User: Which surface does my nanobody cover on this carrier domain-containing protein from Hyphomicrobiales?

Target: MSQAVAASVADRTMGLAYAIAARHAIKPKFDQADALVDVGLSSLDLVNLMVAVEAEFDIMIPPASLTPKNFYSIETIARMVESVRGPNA

Starting nanobody: QLQLVESGGGLVQAGGSMRLSCAASGSVITALMGWHRQAPGKQRELVAAIFGELTAYDDSVKGRFTISRDNTKNTVYLQMNSLKVEDTAVYYCARYDSRENRWRYWGQGTQVTVSS

Predicted complex (target, then binder):
């Protein structure tokens, strides 16, 4: 039975993170709740992730939301993305 | 159209400090801004970036360089401490364009030379 539900914001964000990590000689392994600073992604990788998130979800993240708290983990990024997108008009 | 102008480069002895400035001519800087450098015979590399409250650094400069922004002056800074000969390069300020998914706007560059 095929899954009819689109990938969650967290799942799509995880995919972006792994695509960015693909250039590493040793690719990190992590879960959605892991602190991204601890998983082997550089701080520049996290900047690339922020850019990829804006492009993937077609959002412009407000500067007030571009914080270490919001970019702590895949889960916190996903919650921030949901907050920025809001309900469809 | 956005213009970026770097200043503050020059000659400095190893162990010294220098601050680079990048003045922007356009709208308030809410985008991803970065300092890149290109040493002789090397490819250009991103060394520091700022996006909102987030800052990021290449491992080779972490703890020595600090990127900051003054939004009232539309200016981005790179404070460089404990400079090494290996930091010798042309430093470029750039703005990322999320629609084109690339570093789109570049300054002319400023030379930083670290002598031993």
């Amino acid at each position: 039975m095929s899954q009819a539900v689109a990938a969650s914001v967290a799942d799509r964000t995880m995919g972006l993170a792994y695509a960015i990590a693909a250039r590493h000689a040793i690719k990190p392994k992590f879960d959605q709740a892991d602190a991204l600073v601890d998983v082997g992604l550089s701080s520049l990788d996290l900047v690339n992730l922020m850019v990829a998130v804006e492009a993937e979800f077609d959002i412009m993240i407000p500067p007030a939301s571009l914080t270490p708290k919001n970019f702590y983990s895949i889960e916190t990024i996903a919650r921030m993305v949901e907050s920025v997108r809001g309900p469809n008009a | 159209q956005l213009q970026l102008v770097e200043s503050g480069g020059g000659l400095v002895q190893a162990g010294g400090s220098m601050r680079l400035s990048c003045a922007a001519s356009g709208s308030v800087i809410t985008a991803l801004m970065g300092w890149h450098r290109q040493a002789p015979g090397k490819q250009r590399e991103l060394v520091a970036a700022i996006f909102g409250e987030l800052t990021a650094y290449d491992d080779s400069v972490k703890g020595r360089f600090t990127i900051s922004r003054d939004n009232t002056k539309n200016t981005v800074y790179l404070q460089m401490n404990s400079l090494k000969v290996e930091d010798t390069a042309v430093y470029y300020c750039a703005r990322y364009d999320s629609r084109e998914n690339r570093w789109r706007y570049w300054g002319q560059g400023t030379q930083v030379t670290v002598s031993s």

Expert: It covers a largely hydrophobic patch of helices and loops, running from target Ser43 and Leu44 past Val47, Met50, Val51 and Glu54 to Pro63, Leu66 and Phe71, mainly using CDR2. Numbering is sequential along each chain, not an antibody scheme. All structures and binding changes here are computed, and none is confirmed by measurement.

User: In CDR2, Glu53 makes a backbone hydrogen bond with target Leu66. Is p.Glu53Ser expected to keep, gain or lose binding?

Expert: Likely to lose it. No reliable pose emerges, and since serine could make the same backbone bond, that contact doesn't explain the loss.

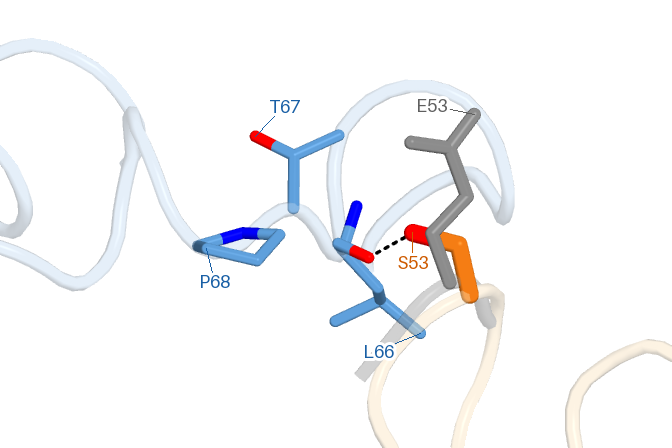
p.Glu53Ser beside target Leu66, Thr67 and Pro68, with the old side chain gray, the new orange and target residues blue. In every panel, a dashed line is a polar contact in that particular model; only those that persist from model to model count as bonds in the text.

User: Ala56 in CDR2 rests against target Ser43, Leu44 and Val47. Would I regret ordering p.Ala56Gly?

Expert: No, predicted binding improves, so this becomes the parent sequence for the next substitution. Glycine only grazes those residues, and binder Leu32 and Ala49 lose contact with target Val47. Removing the methyl group may relieve crowding.

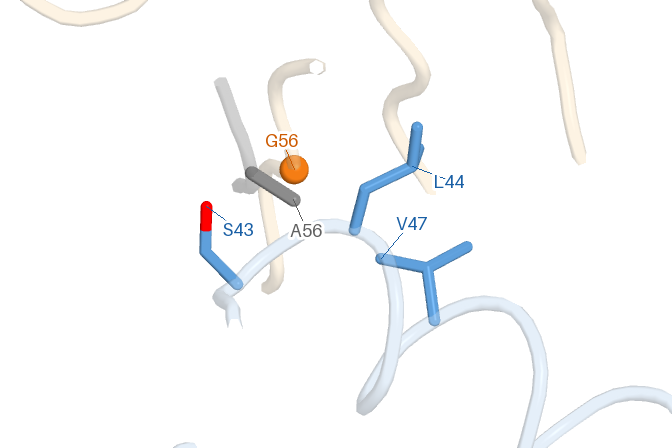
p.Ala56Gly beside target Ser43, Leu44 and Val47.

User: Gly52 in CDR2 skims target Pro63 and Leu66. Does p.Gly52Val enhance affinity?

Expert: No, predicted affinity is greatly diminished, with no dependable pose. This parent sequence may not accommodate a branched side chain there.

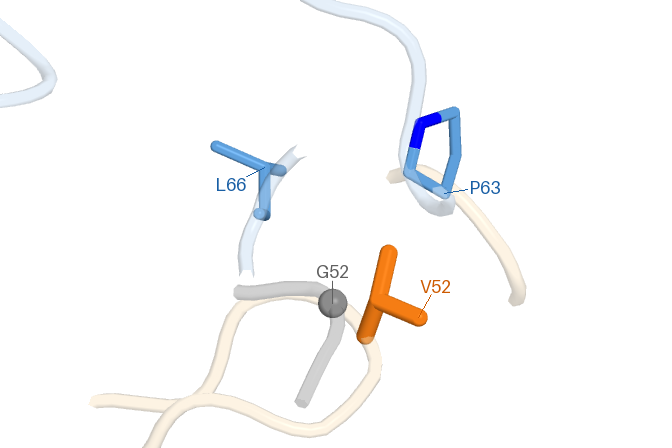
p.Gly52Val laid onto the earlier pose, near target Pro63 and Leu66.

User: Ile29 in CDR1 has no steady contact, while Tyr96 in CDR3 meets target Val51. Changing both along with Gly52, how would p.Ile29Met + p.Gly52Tyr + p.Tyr96Ile fare?

Expert: Likely worse than the parent sequence. The pose is uncertain, and no single substitution can be blamed.

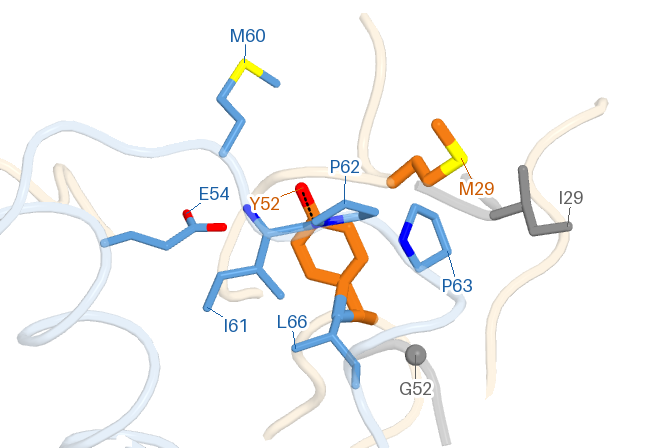
p.Gly52Tyr and p.Ile29Met near target Glu54, Met60, Pro63 and Leu66.

User: In CDR2, Phe51 lies against target Met50, Glu54 and Leu66, and Tyr57's backbone bonds to target Ser43. CDR3's Ser98 brushes target Glu54 and Met60. Is p.Phe51Leu + p.Tyr57Leu + p.Ser98Thr neutral?

Expert: No, it's predicted to be detrimental. The binder cannot be placed reliably, and the three effects cannot be separated.

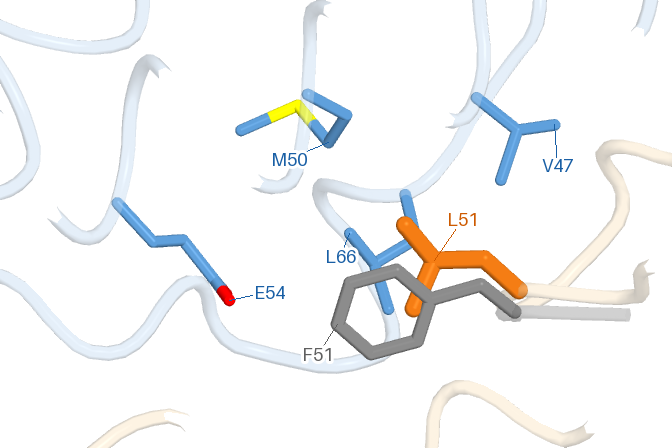
p.Phe51Leu near target Val47, Met50, Glu54 and Leu66.

User: Thr30 in CDR1 touches target Pro63. With p.Thr30Asn, is binding tightened or loosened?

Expert: Neither, by the prediction, so Thr30 stays. Asparagine touches the same proline, suggesting that either small polar residue serves.

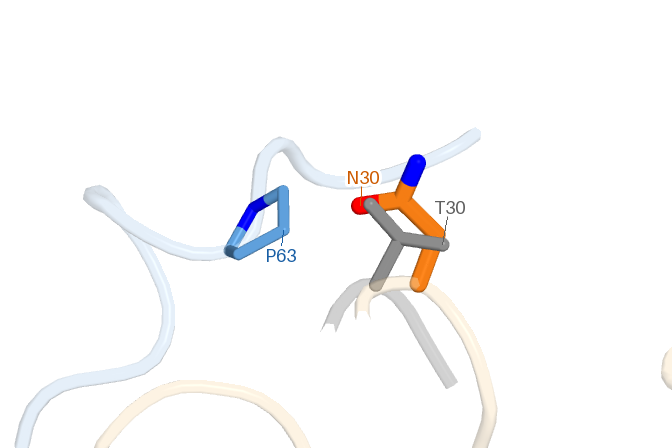
p.Thr30Asn beside target Pro63.

User: Binder Gly56 grazes target Ser43, Leu44 and Val47. Should p.Gly56Met keep, gain or lose binding?

Expert: It is expected to lose a great deal, and no credible pose remains. With glycine ahead of alanine and methionine far behind, space here looks very limited.

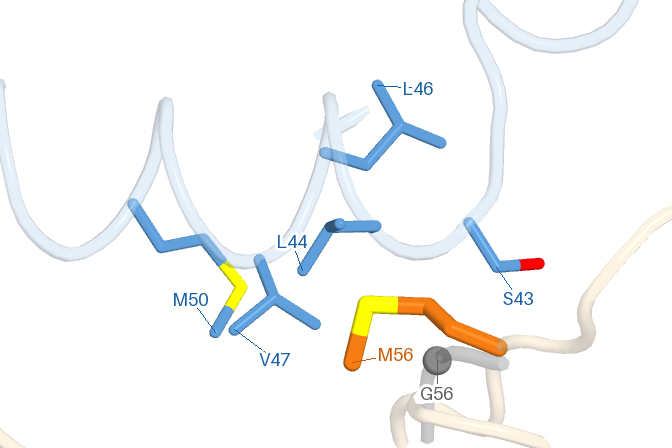
p.Gly56Met near target Ser43, Leu44, Val47 and Met50.

User: Binder Ser98 only just reaches target Glu54 and Met60. Would I regret p.Ser98Arg?

Expert: No, computed binding improves, and Arg98 joins the parent sequence. It forms a salt bridge with target Glu54, lies against Met60 and hydrogen-bonds to the Ile61 backbone. Its length and positive charge probably engage groups that serine cannot.

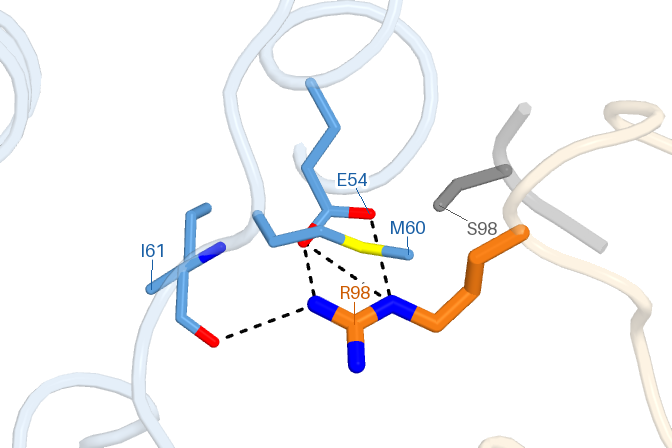
p.Ser98Arg beside target Glu54, Met60 and Ile61.

User: Binder Tyr57 bonds through its backbone to target Ser43. Does p.Tyr57Phe enhance affinity?

Expert: No, predicted affinity is comparable, and Tyr57 stays. The backbone bond persists, and the hydroxyl appears dispensable.

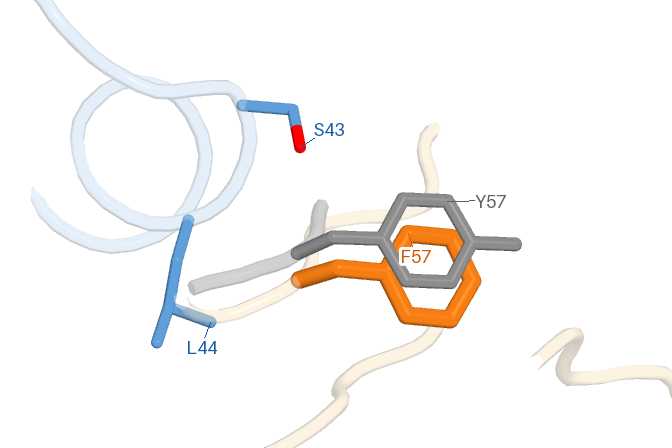
p.Tyr57Phe beside target Ser43 and Leu44.

User: Binder Gly52 now skims just target Leu66. Were this parent sequence to carry p.Gly52Val, how would it fare?

Expert: Likely better, and Val52 is carried forward. It settles against target Pro63, although binder Glu53 loses its backbone bond to target Leu66 and binder Leu54 leaves target Phe71. Only Arg98 distinguishes this from the earlier valine trial, so its anchoring may let the loop shift to fit valine.

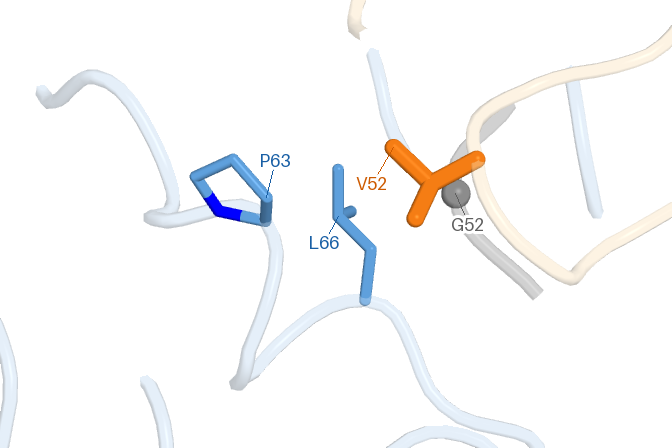
p.Gly52Val beside target Pro63 and Leu66.

User: Thr55 in CDR2 lightly brushes target Ser43 and Val47. Is p.Thr55Ile neutral?

Expert: Yes, it's predicted neutral, so Thr55 stays. Isoleucine remains just as peripheral, which may be why. Binder Glu53 gains contact with target Thr67 and binder Leu54 with target Phe71, without evident benefit.

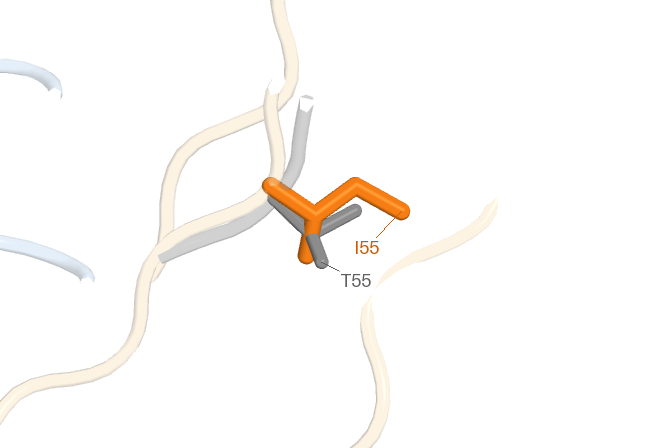
p.Thr55Ile, with no target residue close enough to draw.

User: Binder Tyr57 now makes backbone bonds to target Ser43 and Leu44. Does p.Tyr57Arg tighten or loosen binding?

Expert: It loosens it, as modelled. Both bonds survive, but the contact between binder Leu32 and target Val47, present again in this parent sequence, disappears. The aromatic ring may help seat the binder indirectly.

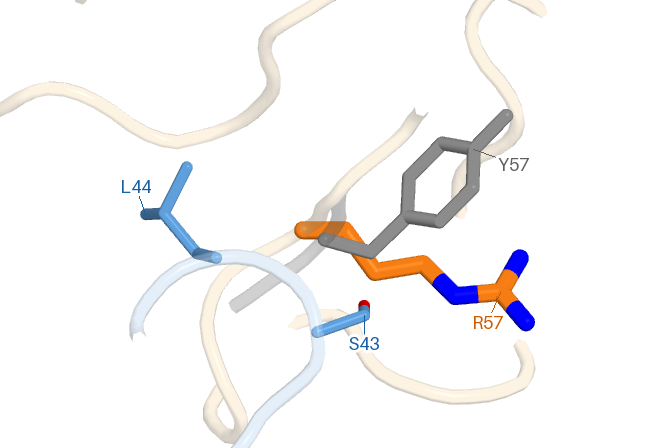
p.Tyr57Arg beside target Ser43 and Leu44.

User: Binder Thr30 touches target Pro63, binder Tyr96 meets target Val51, and Tyr57 has those backbone bonds. Is p.Thr30Arg + p.Tyr57His + p.Tyr96Trp expected to keep, gain or lose binding?

Expert: Likely to lose it. Arg30 reaches target Glu54, Met60 and Ile61, possibly competing with binder Arg98. His57 drops the bond to target Leu44, Trp96 hardly meets target Val51, and neighbouring contacts rearrange. Any of these could contribute.

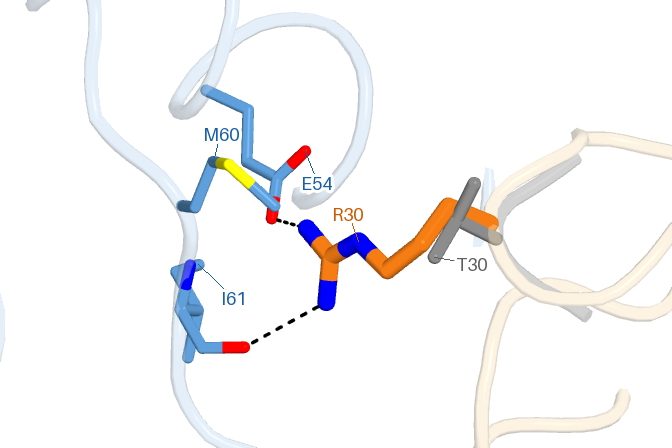
p.Thr30Arg near target Glu54, Met60 and Ile61, with the old binder laid onto the new pose.

User: Binder Phe51 now sits against target Met50, Val51 and Leu66. Would I regret p.Phe51Tyr?

Expert: Probably; predicted binding worsens. Tyrosine keeps target Met50 and Leu66 but loses Val51, while binder Thr30, Leu32 and Leu54 also shed contacts. A hydroxyl probably fits poorly in this hydrophobic spot.

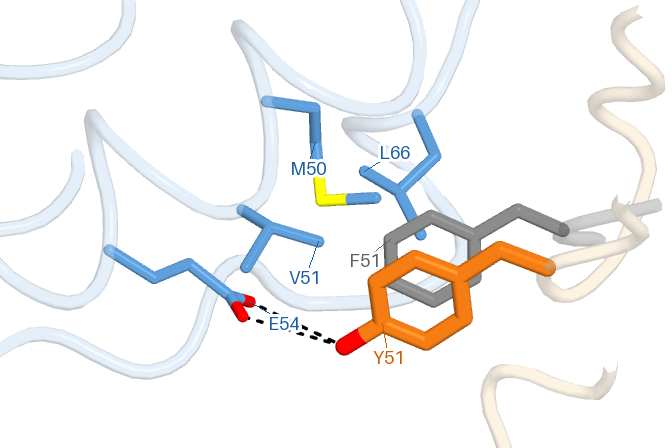
p.Phe51Tyr near target Met50, Val51, Glu54 and Leu66.

User: Given that binder Tyr57 holds target Ser43 and Leu44 through its backbone, does p.Tyr57Ala enhance affinity?

Expert: No, computed affinity is diminished. The Leu44 bond goes and binder Leu32 leaves target Val47, though binder Leu54 regains target Phe71. Since phenylalanine is tolerated, a large aromatic ring may support this stretch of backbone.

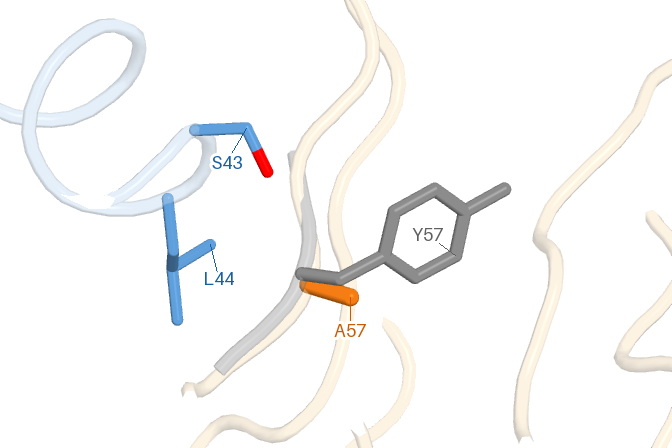
p.Tyr57Ala beside target Ser43 and Leu44.

User: Binder Tyr96 leans on target Val51. How would p.Tyr96His fare?

Expert: Likely worse than the parent sequence. Histidine keeps that contact, but binder Leu32 loses target Val47. A smaller, more polar ring may cover the valine less well.

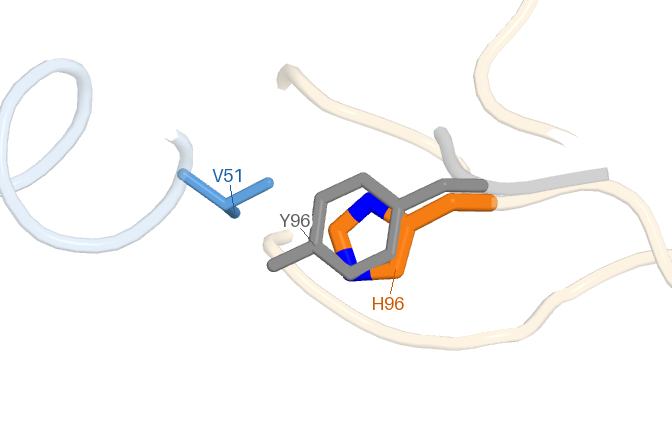
p.Tyr96His beside target Val51.

User: Binder Thr30 touches target Pro63, Phe51 touches target Met50, Val51 and Leu66, and Tyr96 touches target Val51. Is p.Thr30Asn + p.Phe51Ile + p.Tyr96Phe neutral?

Expert: No, it's predicted to be beneficial, and all three enter the parent sequence. Those contacts persist, except between Ile51 and target Val51. Binder Glu53 gains target Thr67, and binder Leu54 trades target Met50 for Phe71. The nonpolar pair may suit this hydrophobic surface. Asn30 was neutral in an earlier background, but no substitution can be credited individually.

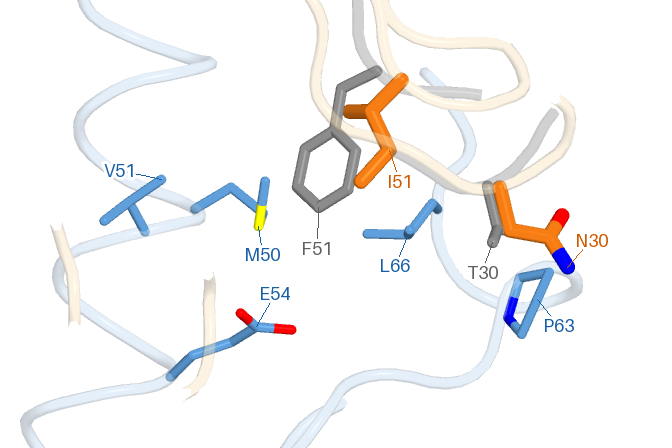
p.Phe51Ile and p.Thr30Asn near target Met50, Val51, Pro63 and Leu66.

User: Binder Val52 contacts target Pro63 and Leu66, Phe96 contacts target Val51, and CDR3's Glu100 has no steady partner. With p.Val52Pro + p.Phe96His + p.Glu100Arg, is binding tightened or loosened?

Expert: Greatly loosened, by the prediction. Pro52 merely skims target Leu66, His96 still meets target Val51, and Arg100 finds no stable contact. Lost packing, proline's rigid backbone and histidine's polarity are all plausible causes.

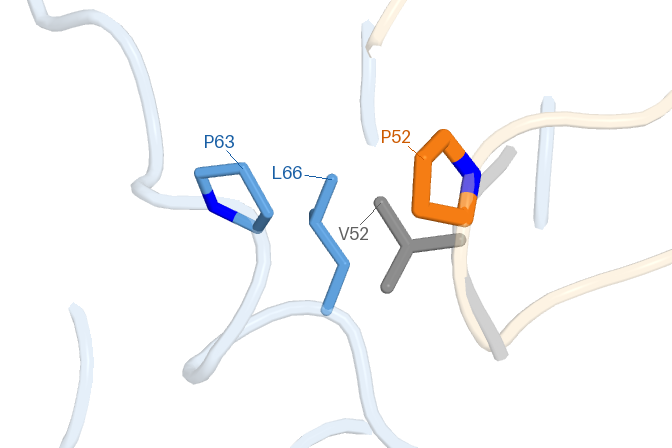
p.Val52Pro beside target Pro63 and Leu66.

User: Which design comes out best overall?

Expert: The one carrying p.Thr30Asn + p.Phe51Ile + p.Gly52Val + p.Ala56Gly + p.Tyr96Phe + p.Ser98Arg. It is predicted to bind far better than the start, with a confidently modelled interface.

Its sequence: QLQLVESGGGLVQAGGSMRLSCAASGSVINALMGWHRQAPGKQRELVAAIIVELTGYDDSVKGRFTISRDNTKNTVYLQMNSLKVEDTAVYYCARFDRRENRWRYWGQGTQVTVSS

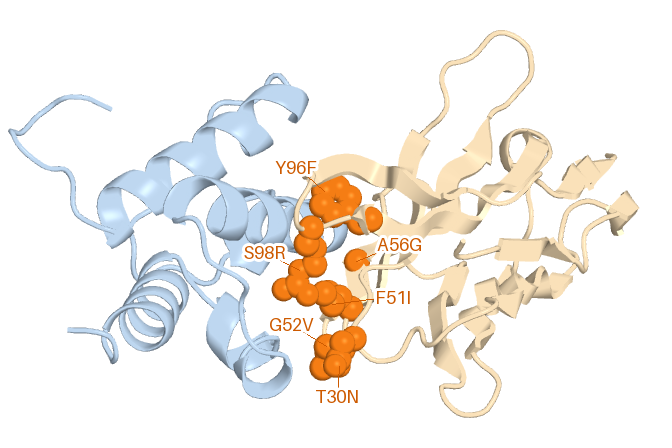
The whole final complex, target pale blue and binder pale orange, with side chains that differ from the start as orange spheres.

User: What does this target want from a binder?

Expert: The predictions favor a hydrophobic core: binder Ile51 on target Met50 and Leu66, Val52 on target Pro63 and Leu66, Leu54 across target Leu66 to Pro68 and Phe71, and Phe96 on target Val51. Beside it they favor Arg98 paired with target Glu54, and Val52 helps only with that arginine present. Around the rim they favor glycine at binder position 56, tyrosine or phenylalanine at 57, glutamate over serine at 53, and threonine or asparagine at 30.

They disfavor bulk at 56, tyrosine at 51, histidine at 96, and arginine or alanine at 57, even though that position bonds to the target through its backbone.